How can a small helical protein complement a surface where greasy side chains, exposed backbone and charges of both signs lie close together? That is the problem posed by this site on a bacterial pyridoxamine 5'-phosphate oxidase putative domain-containing protein.

Target sequence: MDFLTKTVIPLRLATIAPSGWPVIVSLWFLVEDNVIWCATHQSAKIIRILELNSQCAFEVAPDHPPYLGLRSQANVKLFPGRGADILKRLIDRYQGSRDSELARWLLSRSEEEVAIAITPVRIQSWDYSSRMLRVNKKI

Starting minibinder, 66 residues: SKEELERQLRSFMRAAEPAFHRYDNEDGLAEIQAFYRENVPLATDEEELREFMRELKKKFMKLLKS

A model of the two together, with the target as the first chain:
């Protein structure tokens, strides 16, 4: 949806840990060719979780009006070789420049970054601003 | 304006969860969120909000790097 290309609200990713308990994290994201790309540091627990179980779910939704959003079951692929590239693009999207102290800190560790490719399986969307209820849609 | 700075502060704080989750830093996340919640009501004008924003950004980075 066009919403995903314009929003700066982080994505919530729900994963399945080896214990069977869900683990939820927030990630910056971008969309390319109907794939959602995130990145994080290789030491993150979420990387180990996804290495063992690529199934996940995600949601992107604001916490204020207008209430609209998207959630989906999805599968993940991990790309260590693309982590730095995706991180730079995420910083541009969410920070607006690479010159902030946060951007410089993140980039100083970019060789240890892992890209996360999320492929939606069953998309559900809602838009209460137009009286629409939640609707299952195919991409 | 005061309203514009308040929006900038909220926007900046949207980065907190993604930034701290990247390093499994739940303690740092809780601390920066508490610092924001406890101190933003104390800034009553634009000058106080600008000073708070500077302090918030410094504390944010200190916690993230720790």
């Amino acid at each position: 949806m066009d919403f995903l290309t314009k929003t700066v609200i982080p994505l919530r990713l729900a994963t399945i840990a080896p214990s069977g308990w869900p683990v939820i994290v927030s990630l910056w994201f971008l969309v390319e060719d109907n794939v959602i790309w995130c990145a994080t540091h290789q030491s993150a627990k979420i990387i180990r979780i996804l290495e063992l179980n690529s199934q996940c779910a995600f949601e992107v939704a604001p916490d204020h009006p207008p209430y609209l959003g998207l959630r989906s079951q999805a599968n993940v692929k991990l790309f260590p070789g693309r982590g730095a590239d995706i991180l730079k693009r995420l910083i541009d999207r969410y920070q607006g420049s690479r010159d902030s102290e946060l951007a410089r800190w993140l980039l100083s560790r970019s060789e240890e970054e892992v890209a996360i490719a999320i492929t939606p399986v069953r998309i559900q969307s809602w838009d209460y601003s137009s009286r629409m209820l939640r609707v299952n849609k195919k991409i | 304006s005061k309203e514009e700075l308040e929006r900038q502060l909220r926007s900046f704080m949207r980065a907190a969860e993604p930034a701290f989750h990247r390093y499994d830093n739940e303690d740092g996340l809780a601390e920066i969120q508490a610092f924001y919640r406890e101190n933003v009501p104390l800034a009553t004008d634009e000058e106080e909000l600008r000073e708070f924003m500077r302090e918030l950004k410094k504390k944010f980075m200190k916690l993230l790097k720790s």

Every structure and binding outcome here is predicted, not measured. Each mutant is built from and compared with the running best, initially the starting design. Replaced residues belong to the binder, and the partners they touch belong to the target.

The binder's Tyr23 (helix 1) touches the target's His41 and Arg109, Asp24 (loop) hydrogen-bonds to the Lys45 backbone, and Leu64 (helix 3) rests on Trp105. What do Y23F, D24N and L64V do to the interaction?

Prediction: They loosen it. Phe23 adds Trp105, Asn24 adds a bond to the Ser43 backbone, and Val64 keeps Trp105, although binder Met61 loses it. These contacts do not readily explain the decline.

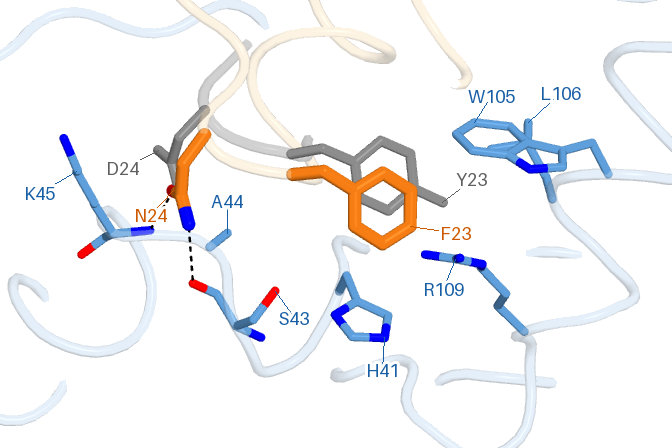
Y23F and D24N near target His41, Lys45 and Arg109, with old side chains gray, new ones orange and target residues blue. Each close-up shows one of several predicted models, with close polar atoms joined by dashes; the description keeps to bonds found in a majority of the models.

Arg22, in helix 1, lies against Thr40 and Leu106 and forms a salt bridge with Glu113. With R22G, is binding tightened or loosened?

Prediction: Greatly loosened, by the look of it. Gly22 only grazes Thr40, His41 and Ala44. Losing the charge pair and packing probably hurts, and flexible glycine may also destabilize the helix.

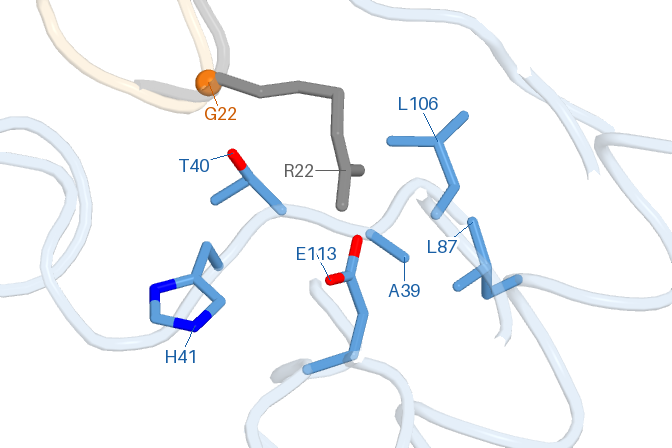
R22G near target Thr40, Leu106 and Glu113.

Tyr23 meets His41 and Arg109, Asp24 holds Lys45, and Lys65 in helix 3 pairs with Glu101 while touching Trp105. Is the Y23W, D24H, K65L mutant a gain, a loss or neutral for binding?

Prediction: A large loss. No reliable bound arrangement emerges. Crowding by larger rings or removal of the salt bridge could be responsible.

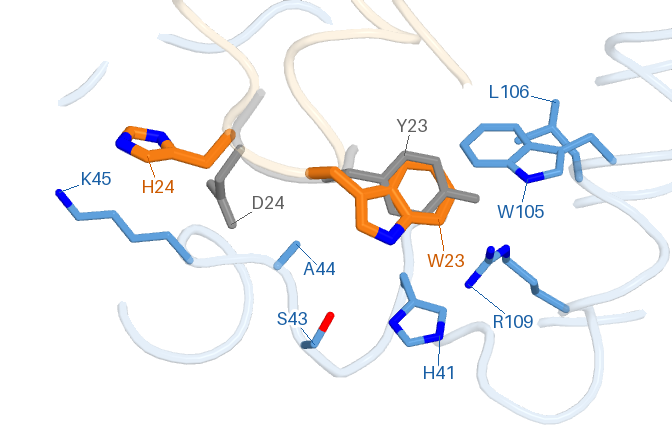
Y23W and D24H near target His41, Lys45 and Arg109.

In helix 1, Pro18 sits against Pro10, Ser26, Leu27 and Trp28; His21 touches Val25 and bonds to the Ser26 backbone; Arg22 pairs with Glu113. Do P18V, H21Q and R22K strengthen binding?

Prediction: Yes, they strengthen it, and this mutant becomes the running best. Val18 and Gln21 preserve the old contacts. Lys22 keeps the salt bridge, adding His41 and a hydrogen bond to the Ala39 backbone, while binder Arg14 gains Ile9, Pro10 and Asp63. Removing proline may regularize the helix, and lysine may fit better, but their contributions cannot be separated.

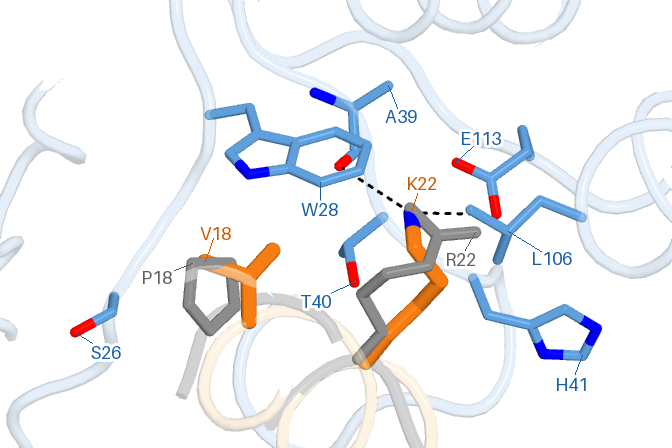
R22K and P18V near target Trp28, Ala39 and Glu113.

Glu17, in helix 1, pairs with Arg12 and hydrogen-bonds to Ser26. Val18 occupies the Pro10 and Trp28 patch, and Asp24 contacts Ala44 and Lys45. Should we expect E17R, V18Q and D24T to keep, gain or lose binding?

Prediction: Likely to lose it, by a wide margin. The binder cannot be placed with confidence. Arg17 may repel target Arg12, and polar glutamine may suit the greasy patch poorly.

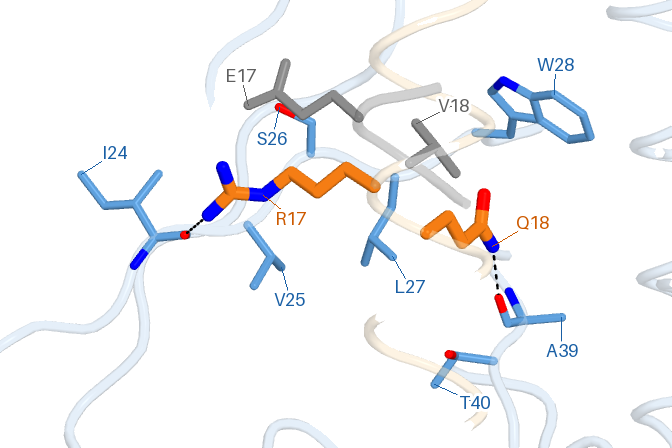
V18Q and E17R near target Ser26, Leu27 and Trp28.

Along helix 3, Phe60 touches Leu102, Met61 touches Glu101 and Leu102, and Leu64 touches Trp105. Does binding survive F60R, M61D and L64M intact?

Prediction: No, it weakens sharply. Met64 reaches Leu102 and Trp105, but Arg60 makes scant contact, Asp61 sits near the similarly charged Glu101, and binder Lys65 loses Trp105. Putting charges on this nonpolar face is the likely cost.

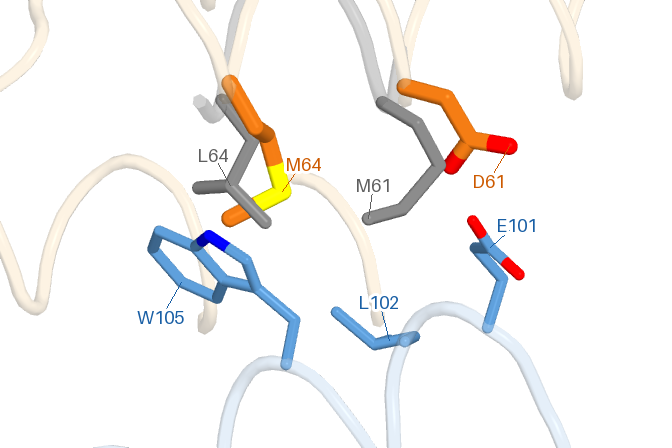
M61D and L64M near target Glu101, Leu102 and Trp105.

Val18 nestles among Pro10, Ser26, Leu27 and Trp28. What does V18S alone do to the interaction?

Prediction: It loosens it severely, leaving no dependable model of the complex. Small, polar serine probably cannot cover this patch as proline and valine do, and burying a hydroxyl is costly without a bonding partner.

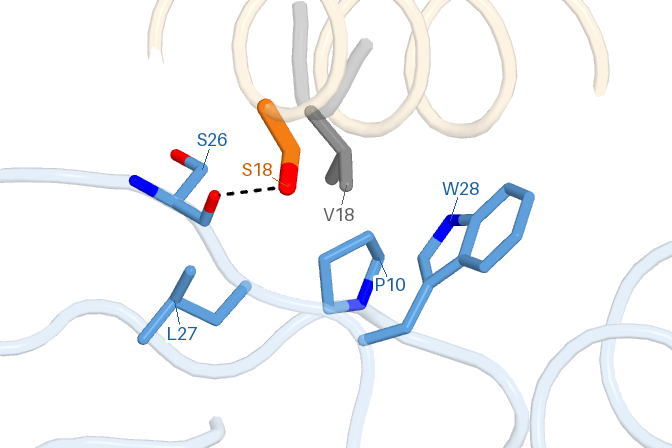
V18S near target Pro10, Leu27 and Trp28.

Ala15, in helix 1, just brushes Trp28 and Gln95. With A15T, is binding tightened or loosened?

Prediction: Tightened, it appears, and A15T joins the running best. Thr15 brushes the same residues plus Leu102. It may fill a little spare space, though such faint contacts hardly explain the gain.

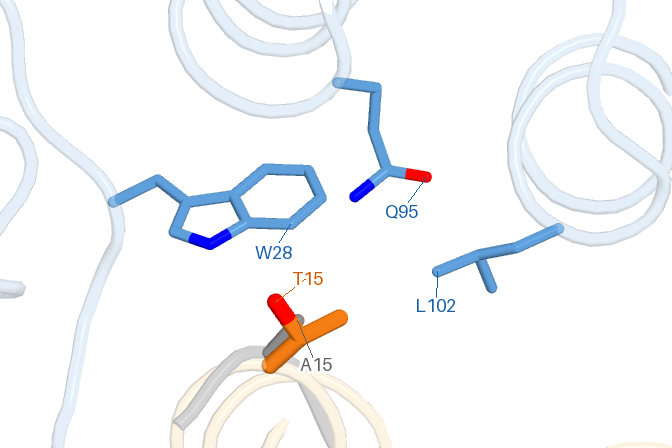
A15T near target Trp28, Gln95 and Leu102.

Ala19, one helical turn along, has no consistent target contact. Would you label A19M a gain, a loss or neutral?

Prediction: Neutral, so alanine stays. Met19 reaches Trp28, Leu102 and Leu106, but the cost of ordering a flexible side chain may cancel the added packing.

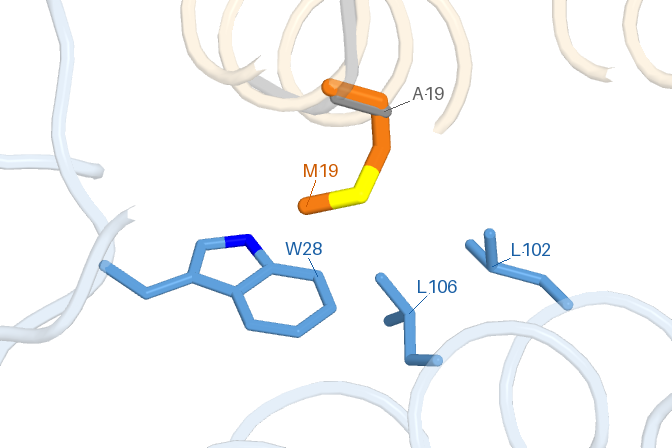
A19M near target Trp28, Leu102 and Leu106.

In helix 1, Arg14 touches Ile9 and Pro10 and pairs with Asp63, Thr15 skims Trp28, and Glu17 engages Arg12 and Ser26. Do R14H, T15F and E17M strengthen binding?

Prediction: No, binding gets much weaker. Phe15 settles against Trp28, Arg98 and Leu102, but His14 keeps only Pro10, Met17 scarcely reaches Arg12, and binder Lys22 loses Ala39 and His41. The new nonpolar contact apparently cannot repay the lost salt bridges and hydrogen bonds.

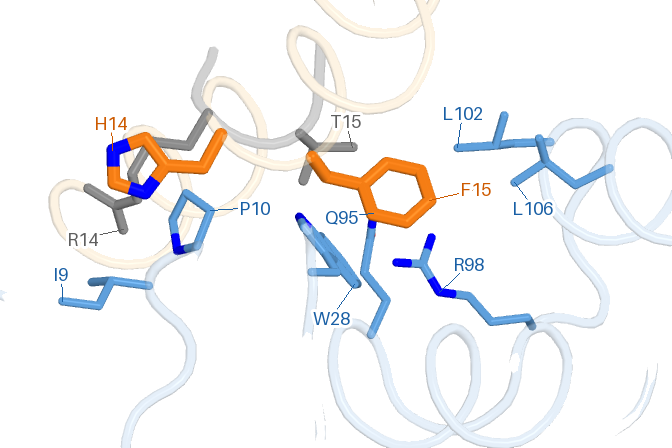
T15F and R14H near target Pro10, Trp28 and Leu102.

The binder's Asp45 lies in a loop without a steady target partner. Is D45T expected to keep, gain or lose binding?

Prediction: Likely to keep it. Thr45 also stays clear of the target, which probably explains the indifference. The replacement is not retained.

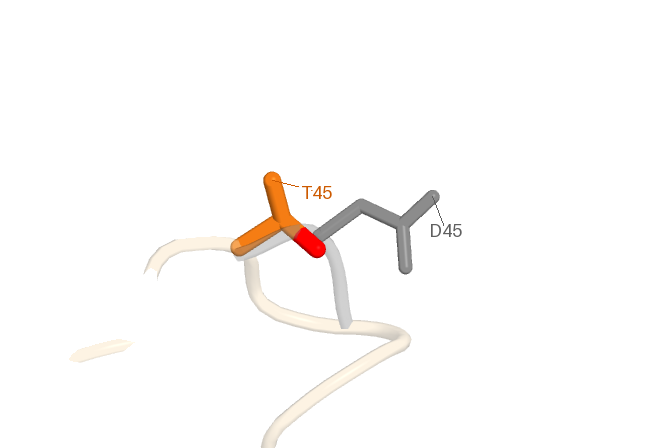
D45T, with no target residue close enough to draw.

Val18 covers the Trp28 patch, Tyr23 now touches His41 and Trp105 and hydrogen-bonds to Arg109, and Met61 meets Glu101, Leu102 and Trp105. Does binding survive V18K, Y23H and M61S intact?

Prediction: No, it weakens drastically, and the binder's position becomes uncertain. Burying lysine's charge is a plausible cause, as is reduced packing from the two smaller residues.

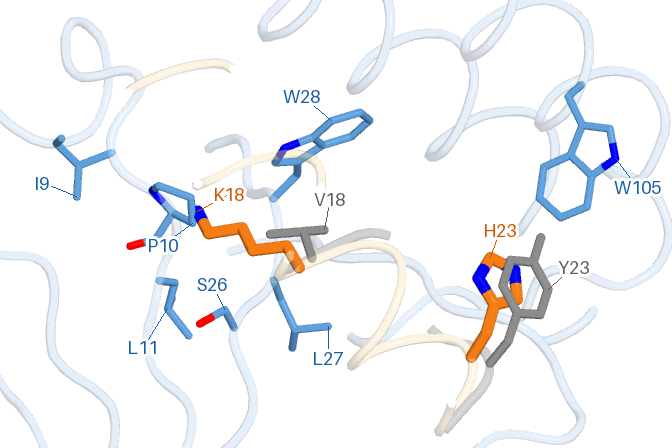
V18K and Y23H, laid onto the earlier design's pose, near target Pro10, Trp28 and Trp105.

Glu55, in helix 3, makes no lasting contact with the target. What does E55Q do to the interaction?

Prediction: Nothing notable; the interaction holds and the running best is unchanged. Gln55 finds no partner either, so this charge seems unimportant to the interface.

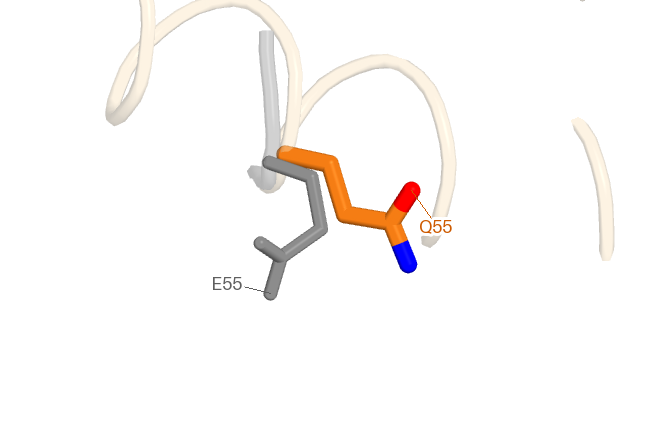
E55Q, with no target residue within drawing range.

Val18 lies on the Trp28 patch, Gln21 bonds to the Ser26 backbone, and Lys22 engages Ala39 and Glu113. With V18L, Q21N and K22H, is binding tightened or loosened?

Prediction: Much loosened, it seems. Leu18 keeps the patch, but Asn21 loses the backbone bond, and His22 hydrogen-bonds to Glu113 without the salt bridge or the Ala39 bond. Binder Arg14 and Glu17 lose their salt bridges too. Shorter reach at positions 21 and 22 may matter, or leucine may shift the helix.

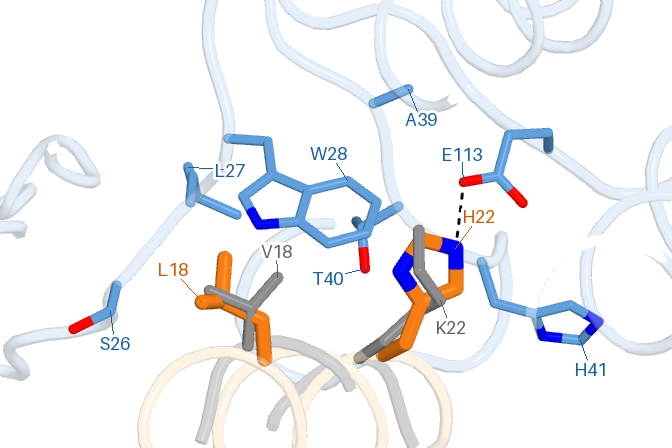
K22H and V18L near target Trp28, Ala39 and Glu113.

Phe52, in helix 3, has no regular target partner. Does F52L count as a gain, a loss or neutral?

Prediction: Neutral, and it is not carried forward. Leu52 likewise stays off the target, and presumably substitutes adequately as another hydrophobic residue.

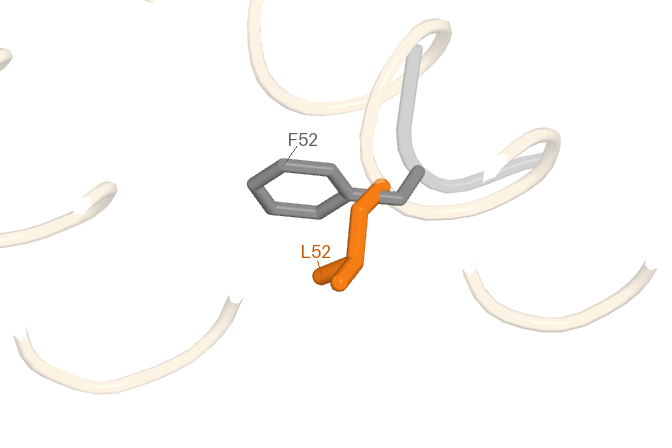
F52L, with no target residue near enough to show.

Arg14 pairs with Asp63, Gln21 contacts Val25 and Ser26, and Tyr23 meets His41, Trp105 and Arg109. Do R14A, Q21H and Y23L strengthen binding?

Prediction: No, it gets far weaker. His21 retains the backbone bond, but Ala14 touches only Pro10, and Leu23 merely grazes Trp105 and Arg109. Losing tyrosine's ring and hydroxyl may contribute, though this mutant does not isolate that effect.

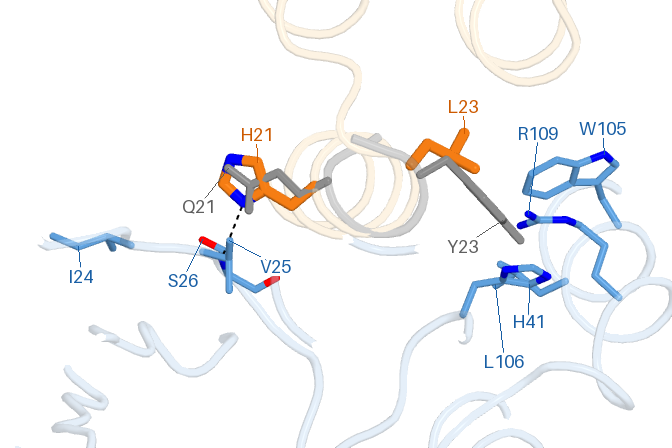
Q21H and Y23L near target Ser26, His41 and Arg109.

Gln21 bonds to the Ser26 backbone, Tyr23 bonds to Arg109, and Lys65 pairs with Glu101. Should Q21E, Y23M and K65L keep, gain or lose binding?

Prediction: Likely to lose a great deal. No trustworthy complex is available to inspect, but each replacement removes a hydrogen-bond donor, so several polar links may fail together.

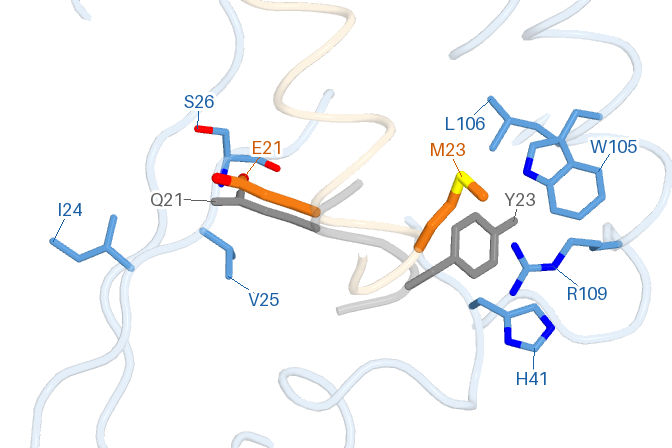
Y23M and Q21E near target Ser26, Trp105 and Arg109.

Arg14 and Glu17 form salt bridges with Asp63 and Arg12 respectively, while Tyr23 leans on His41 and Trp105. Does binding survive R14D, E17G and Y23L intact?

Prediction: No, it weakens greatly, with no convincing placement of the binder. Glycine removes a charged side chain and leucine an aromatic ring, and either could be costly.

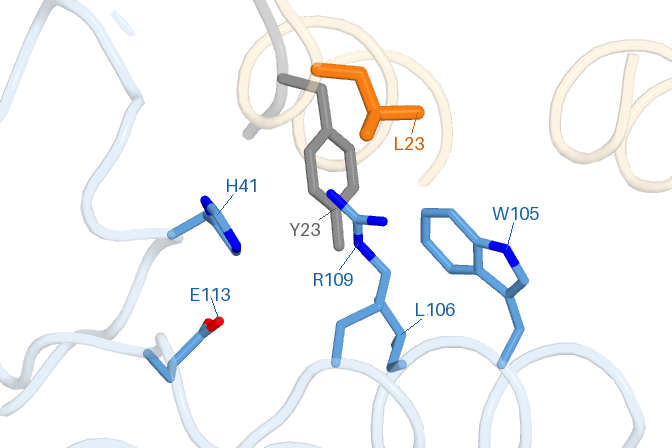
Y23L near target His41, Trp105 and Arg109.

Arg14 lies along Ile9 and Pro10 besides pairing with Asp63. What does R14D by itself do to the interaction?

Prediction: Nothing notable; it holds, and arginine stays. Asp14 keeps Pro10 and pairs with the target's Arg12, apparently trading one salt bridge for another. This points to E17G, Y23L or both as the source of the previous loss.

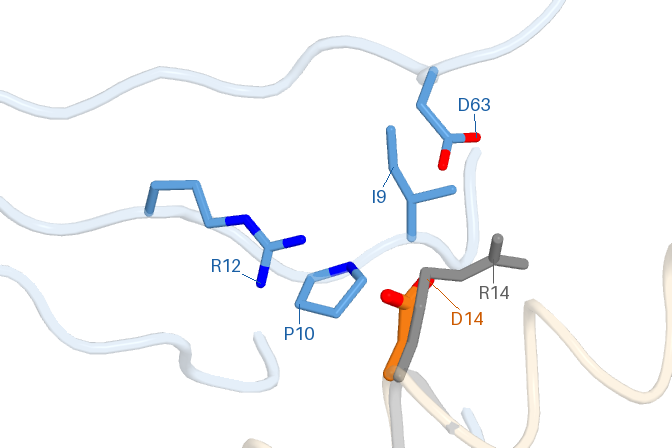
R14D near target Pro10, Arg12 and Asp63.

The overall best carries A15T, P18V, H21Q and R22K. It is predicted to bind far better than the starting design, with a confidently modelled interface.

Final sequence: SKEELERQLRSFMRTAEVAFQKYDNEDGLAEIQAFYRENVPLATDEEELREFMRELKKKFMKLLKS

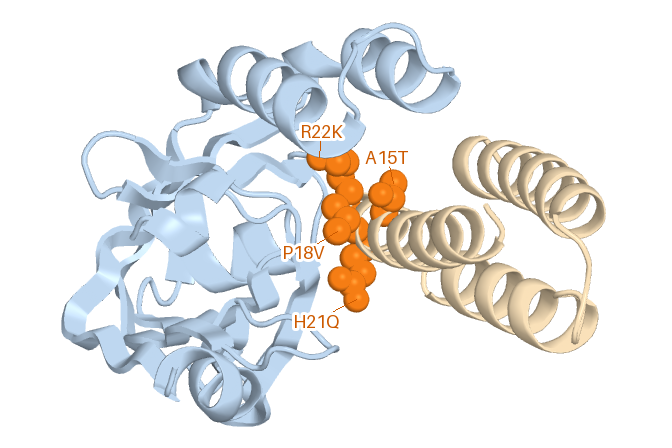
The final complex, with the target pale blue, the binder pale orange and side chains that differ from the start as orange spheres.

The predictions favor an interface carried mainly by the binder's first helix. The clearest preferences are a compact nonpolar residue at position 18, against the target's Pro10 and Trp28, and a long positive one at 22, reaching Glu113. Threonine also improves on alanine at 15. Less directly, combined replacements support glutamate at 17 for Arg12, a donor at 21 long enough to reach the Ser26 backbone, and tyrosine at 23 for His41, Trp105 and Arg109. The best model also keeps binder Asp24 on the Lys45 backbone, hydrophobic residues at 60, 61 and 64 over Leu102 and Trp105, and binder Lys65 beside Glu101.

The same predictions argue against polar residues at 18, glycine at 22, and probably charges at 60 and 61. Position 14 accepts either charge, while extra bulk at 19 and the replacements tried away from the interface bring no computed benefit.